Researcher: The target is an 8-oxo-dGTP diphosphatase from Eubacteriales: MIEYWDIYDESKNKTGQLHQRGLELEDGQYHLVVAIWIRNKNNEILLTKRNPRKLWGDYWECTGGAVIAGEDSIIGAKREVFEEIGIEIIQESLKFLGTTMHKTWFTDTYLLEEDILLSNLKLQSEEVIDVKWVNFDEFNSMCMKDLIVPVVLEQFKHFRNEIFQK

The starting binder is a nanobody: QVQLQESGGGLVQPGGSLRLSCAASGSISDIELSGWYRQAPGKQRELVAAIRSTGRITYADSVKGRFTISRDNAKNTVYLQMNSLKPEDTAVYYCTAAGMSPLFDYWGQGTQVTVSS

Where do they meet?

Modeller: The binder's CDR3 lies against target Trp5, His31, Val33, Trp105 and Val151. Its framework, CDR1 and CDR2 meet the target's loop from Arg53 to Trp56, and CDR2 also reaches target Asp146. Numbering is sequential along each chain. Every structure and binding effect here is computed, not measured.

Researcher: The first trial is L33S+R52Y+L103V. Leu33 in CDR1 and Arg52 in CDR2 pack on target Trp56, and Arg52 forms a salt bridge with target Asp146. Leu103 in CDR3 contacts target Val33, Gly65 and Ala66.

Modeller: Predicted binding is much weaker, with no reliable pose. Shrinking both leucines and removing a charge pair could each contribute.

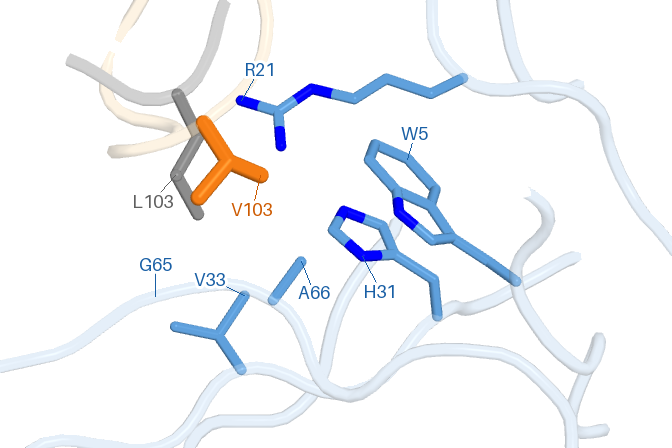
L103V near target Val33, Gly65 and Ala66, with the old side chain gray, the new one orange and target residues blue. In every panel, a dashed line is a polar contact in that particular model; the text follows the consensus of the predictions, so the two can differ.

Researcher: What about A98G? Ala98 in CDR3 rests on target Leu55.

Modeller: It is predicted to be neutral and is not kept. Gly98 only grazes Leu55, which now meets binder Leu33 instead of Tyr37. The methyl group seems dispensable.

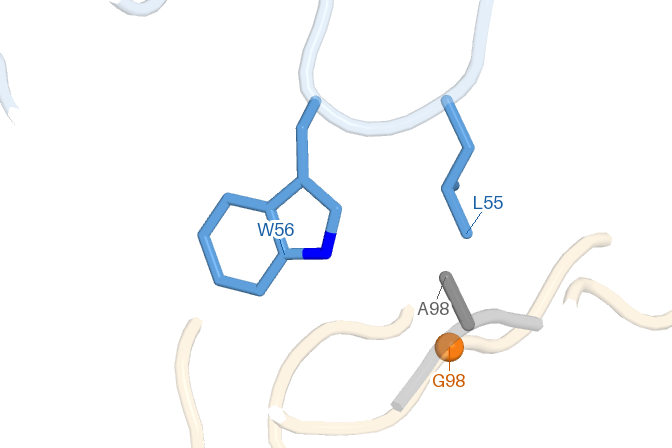
A98G beside target Leu55 and Trp56.

Researcher: And A98I, at that same contact with target Leu55?

Modeller: That brings a large predicted loss, and no convincing complex. Since glycine is tolerated, there may be too little room for a branched side chain.

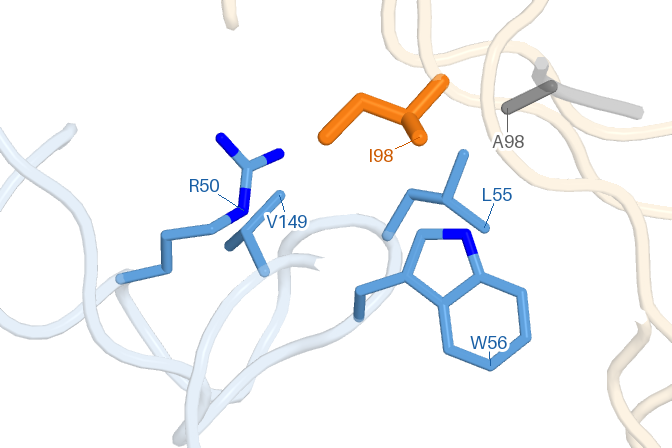
A98I with target Arg50, Leu55, Trp56 and Val149.

Researcher: Next is E32Q+S101T+F104Y. Glu32 in CDR1 touches target Trp56. In CDR3, Ser101 lies on target Trp105 and Val151, and Phe104 on target Trp5, His31 and Trp105.

Modeller: Predicted binding is about the same, so the starting sequence remains the working design. Thr101 and Tyr104 preserve the packing, and Tyr104 adds a hydrogen bond to His31. Gln32 only brushes Trp56, so small gains and losses may cancel.

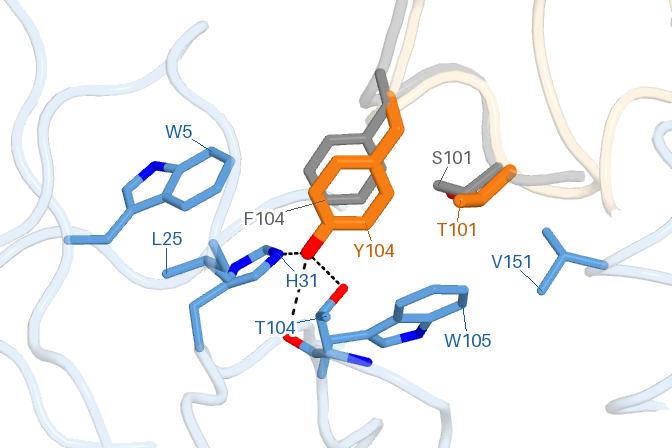
F104Y and S101T among target Trp5, His31, Trp105 and Val151.

Researcher: How does P102D fare? Pro102 in CDR3 packs against target Arg50 and Val149.

Modeller: It is predicted to be strongly deleterious, leaving the pose uncertain. Aspartate might seem a partner for Arg50, but target Glu61 is also nearby, and proline's nonpolar ring probably helps shape the loop.

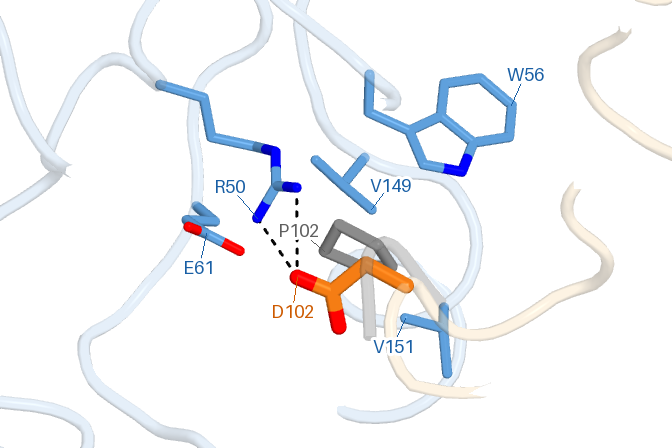
P102D near target Arg50, Glu61 and Val149.

Researcher: Take T96F+P102W+Y106M, all in CDR3. Thr96 packs on target Leu55, Tyr106 hardly reaches it, and Pro102 meets target Arg50 and Val149.

Modeller: This variant is predicted to bind far worse and has no dependable placement. The new aromatic rings may crowd the interface, though no single mutation can be blamed.

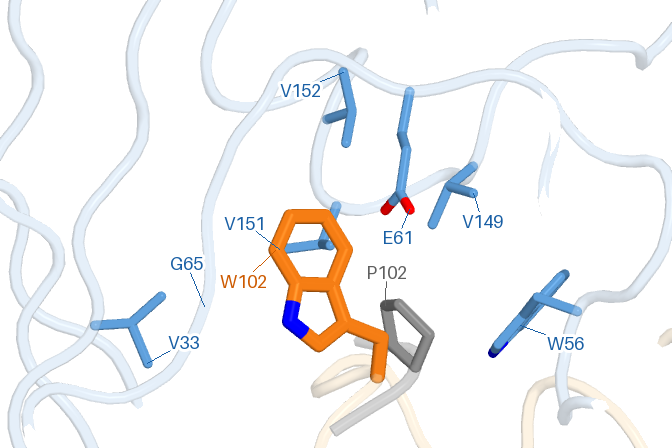
P102W with target Val33, Trp56, Glu61 and Val149.

Researcher: What of S27L+M100D+Y106T? Ser27 in CDR1 hydrogen-bonds to target Glu24, and Tyr106 skims target Leu55. Met100 in CDR3 covers target Pro150, Val151 and Glu154, with a backbone hydrogen bond to Val151.

Modeller: The predicted loss is large, and no clear pose emerges. One plausible cause is placing aspartate on a largely nonpolar patch beside acidic Glu154.

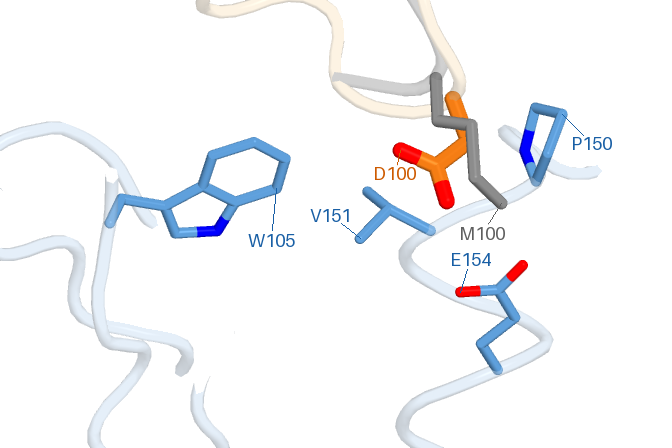
M100D beside target Trp105, Pro150, Val151 and Glu154.

Researcher: Then comes S29T+P102G+F104N. Ser29 in CDR1 hydrogen-bonds to target Lys103, Pro102 sits on target Arg50 and Val149, and Phe104 lies among target Trp5, His31 and Trp105.

Modeller: Together they are predicted to diminish binding sharply, with no trustworthy complex. Glycine may loosen the loop, while asparagine gives up the aromatic packing.

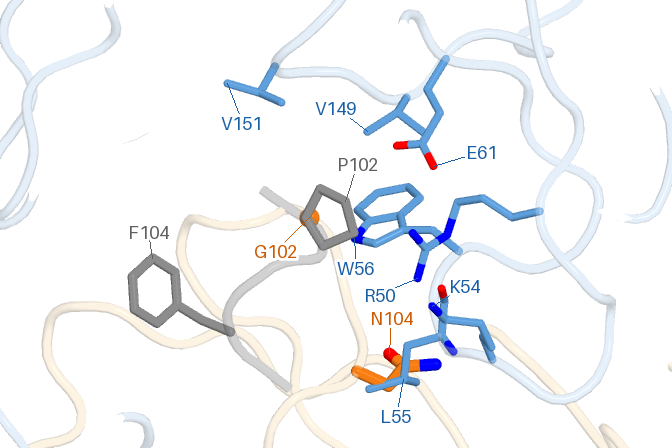
P102G and F104N overlaid on the working design's pose, with target Arg50, Trp56 and Val149.

Researcher: And M100I? Met100 is the residue on target Pro150, Val151 and Glu154.

Modeller: Predicted binding is stronger, and this becomes the working design. Ile100 keeps Pro150, Val151 and the backbone hydrogen bond, while trading Glu154 for target Trp105. A compact, branched hydrophobe probably fits this patch more snugly than flexible methionine.

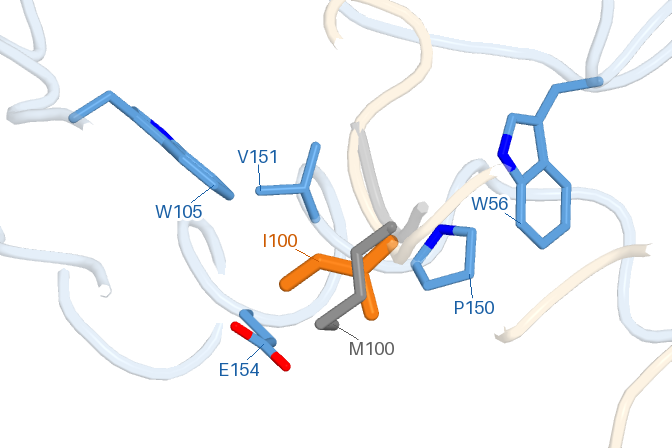
M100I among target Trp105, Pro150, Val151 and Glu154.

Researcher: From there, consider I100N+S101I+D105L. Ile100 and Ser101 both contact target Trp105 and Val151, and Asp105 in CDR3 lies against target Leu55.

Modeller: The set is predicted to bind much worse, without a settled pose. Asparagine may suit the nonpolar patch poorly, and isoleucine could be too big where serine and threonine fit.

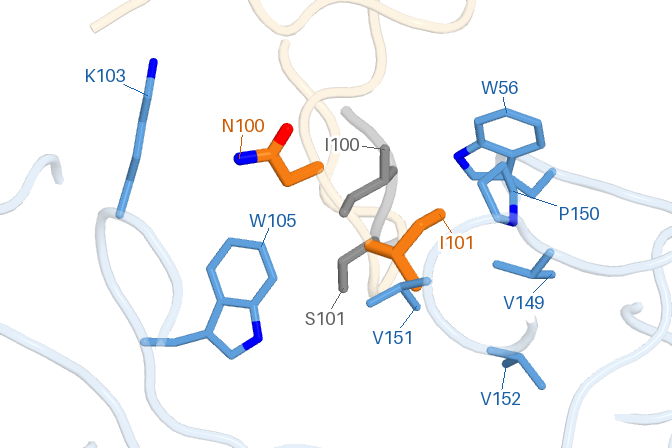
I100N and S101I overlaid on the working design's pose, near target Trp105, Pro150 and Val151.

Researcher: What does G99V do? The backbone of Gly99 in CDR3 hydrogen-bonds to target Trp56.

Modeller: It gives a large predicted loss and no credible pose. With its present neighbours, the loop may struggle to accommodate valine, although the contacts don't show why.

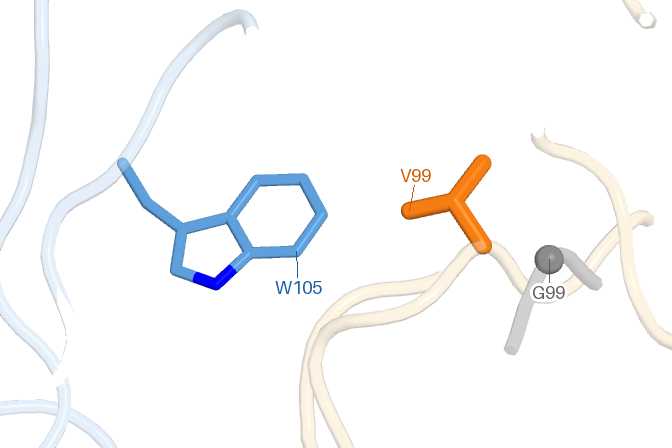
G99V with target Trp105.

Researcher: Now L33P+R52Y+L103E. Leu33 and Arg52 lean on target Trp56, Arg52 pairs with target Asp146, and Leu103 touches target Val33 and Gly65.

Modeller: Predicted binding is far weaker. Pro33 makes no lasting contact. Tyr52 packs on target Trp56 and Tyr59 and hydrogen-bonds to the Trp56 backbone, but the salt bridge is gone. Glu103 gains a backbone hydrogen bond to target Arg21, yet leaves Val33 and approaches target Glu84. Lost packing and charge repulsion probably outweigh the new bonds.

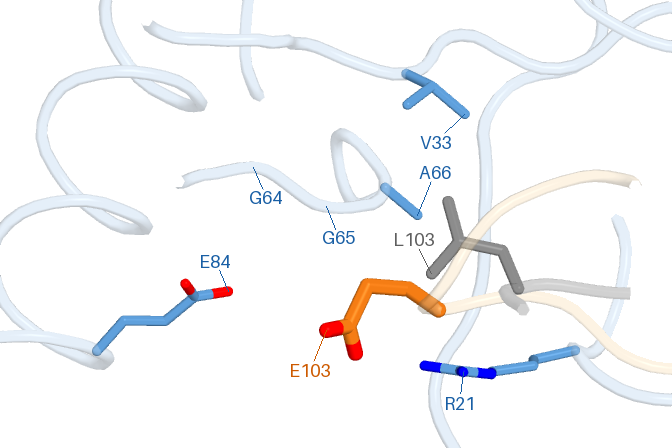
L103E near target Arg21, Val33, Gly65 and Glu84.

Researcher: How about R56Y+T96E+I100L? Arg56 in CDR2 forms a salt bridge with target Asp146 and hydrogen-bonds to the backbone there and at Lys145. Thr96 touches target Leu55, and Ile100 covers target Trp105, Pro150 and Val151.

Modeller: They are predicted to be highly deleterious, and the placement is unreliable. Losing the salt bridge or putting a charge against Leu55 could explain it, so leucine itself can't be judged.

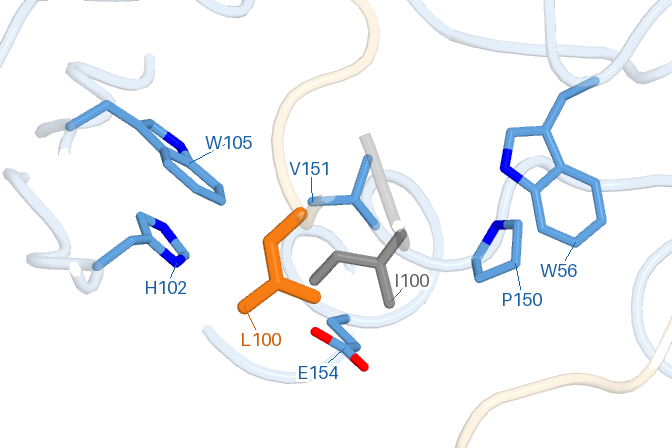
I100L with target Trp105, Pro150, Val151 and Glu154.

Researcher: And A98E, replacing the alanine against target Leu55?

Modeller: It is predicted to diminish binding greatly, with no well-defined complex. Like isoleucine, glutamate is probably too large, and it also brings charge to a nonpolar contact.

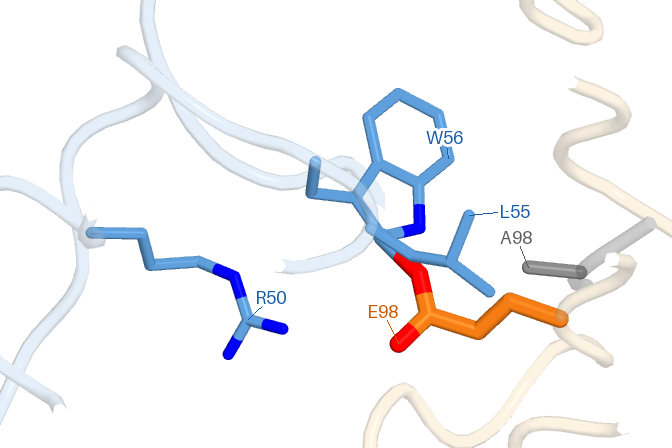
A98E beside target Arg50, Leu55 and Trp56.

Researcher: Next, L103G+F104D+Y106R. Leu103 meets target Val33 and Gly65, and Phe104 meets target Trp5, His31, Val33 and Trp105. Tyr106 has no persistent contact.

Modeller: The model predicts much weaker binding and finds no firm pose. Removing neighbouring hydrophobic side chains likely strips CDR3 of much of its grip.

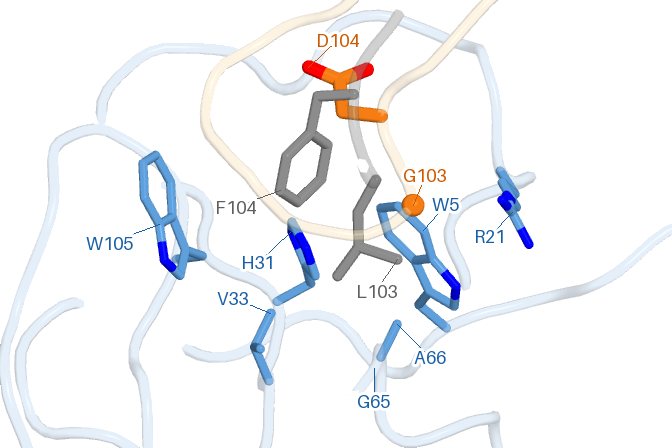
L103G and F104D among target Trp5, His31, Val33 and Trp105.

Researcher: What about T54I+S101T+F104Y? Thr54 in CDR2 makes no regular contact, Ser101 lies on target Trp105 and Val151, and Phe104 sits by target Trp5, His31, Val33 and Trp105.

Modeller: The combination is predicted to boost binding, and all three mutations join the working design. Ile54 packs on target Asp146, Thr101 retains serine's contacts, and Tyr104 hydrogen-bonds to target His31 and Thr104. Added packing and the tyrosine hydroxyl may both help. S101T+F104Y was predicted to be neutral alongside E32Q before M100I, so the credit can't be divided.

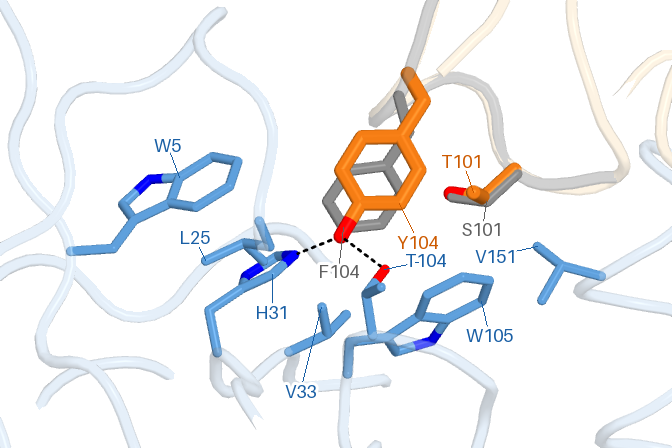
F104Y and S101T with target Trp5, His31, Thr104, Trp105 and Val151.

Researcher: Then E32K+A98G+G99V. Glu32 and Ala98 now both pack on target Trp56, and the Gly99 backbone hydrogen-bonds to it.

Modeller: This is a predicted gain, and all three are carried forward. Lys32 packs on Trp56, Val99 keeps the hydrogen bond, and Gly98 touches Trp56 and target Leu55 only lightly. Leu55 gains binder Leu33 but loses Tyr37, Thr96 and Trp107. Since G99V alone was a large predicted loss, glycine at 98 may supply the flexibility valine needs. Lys32 or the mutations adopted in between could also matter.

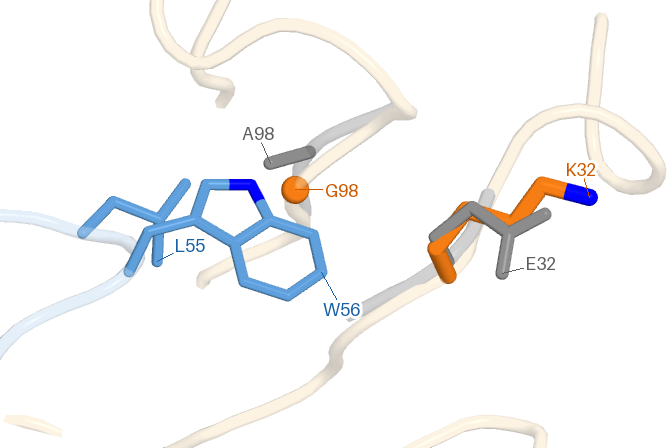
A98G and E32K beside target Leu55 and Trp56.

Researcher: And R56N+L103R+D105R? Arg56 pairs with target Asp146 and hydrogen-bonds to target Tyr59. Leu103 rests on target Val33, and Asp105 on target Leu55.

Modeller: The variant is predicted to bind far worse, and its pose is unresolved. It removes a salt bridge and puts long, positive side chains at nonpolar contacts, either of which could be costly.

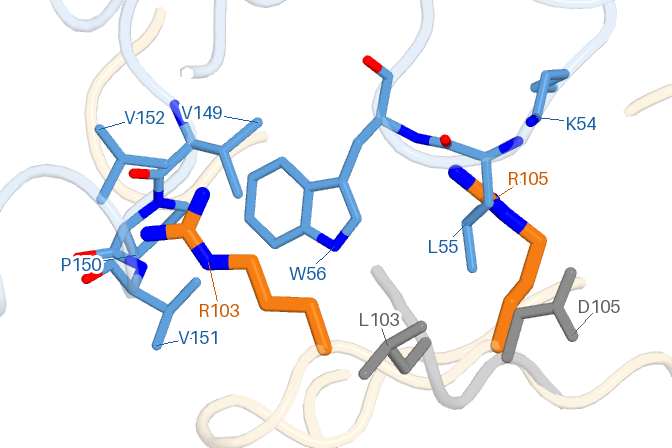
L103R and D105R overlaid on the working design's pose, with target Lys54, Leu55 and Trp56.

Researcher: Which design comes out best overall?

Modeller: The one carrying E32K+T54I+A98G+G99V+M100I+S101T+F104Y. It is predicted to bind far better than the start, with a confidently modelled interface.

Its sequence is: QVQLQESGGGLVQPGGSLRLSCAASGSISDIKLSGWYRQAPGKQRELVAAIRSIGRITYADSVKGRFTISRDNAKNTVYLQMNSLKPEDTAVYYCTAGVITPLYDYWGQGTQVTVSS

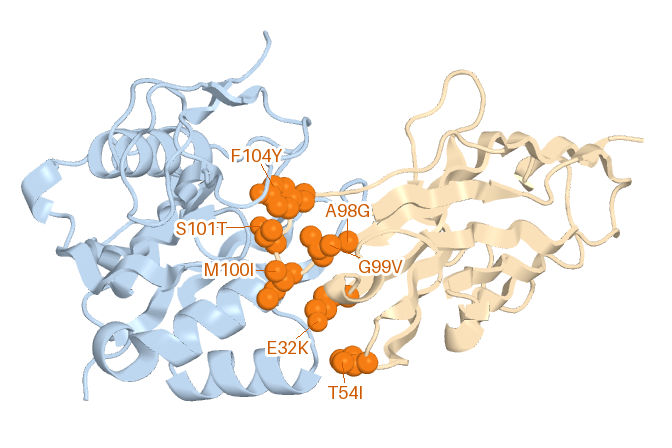
The whole final complex, with the target pale blue, the binder pale orange and side chains that differ from the start as orange spheres.

Researcher: So what does this target want from a binder?

Modeller: The predictions favor a largely nonpolar CDR3 tip. That means isoleucine at 100 on target Trp105, Pro150 and Val151, serine or threonine at 101, proline at 102 against target Arg50 and Val149, and leucine at 103 on target Val33. Position 104 suits an aromatic ring, with tyrosine able to hydrogen-bond to target His31 and Thr104.

Around the tip, they favor keeping binder Leu33 on target Leu55 and Trp56, and Arg52 and Arg56 paired with target Asp146, with Ile54 alongside. Support for several of these comes only from combined mutations. Position 98 should stay small, and valine at 99 is favored only in a design that also has Gly98 and Lys32. The predictions argue against bulk at 98, charged replacements at 100 and 102 to 104, and stripping away the tip's hydrophobic side chains.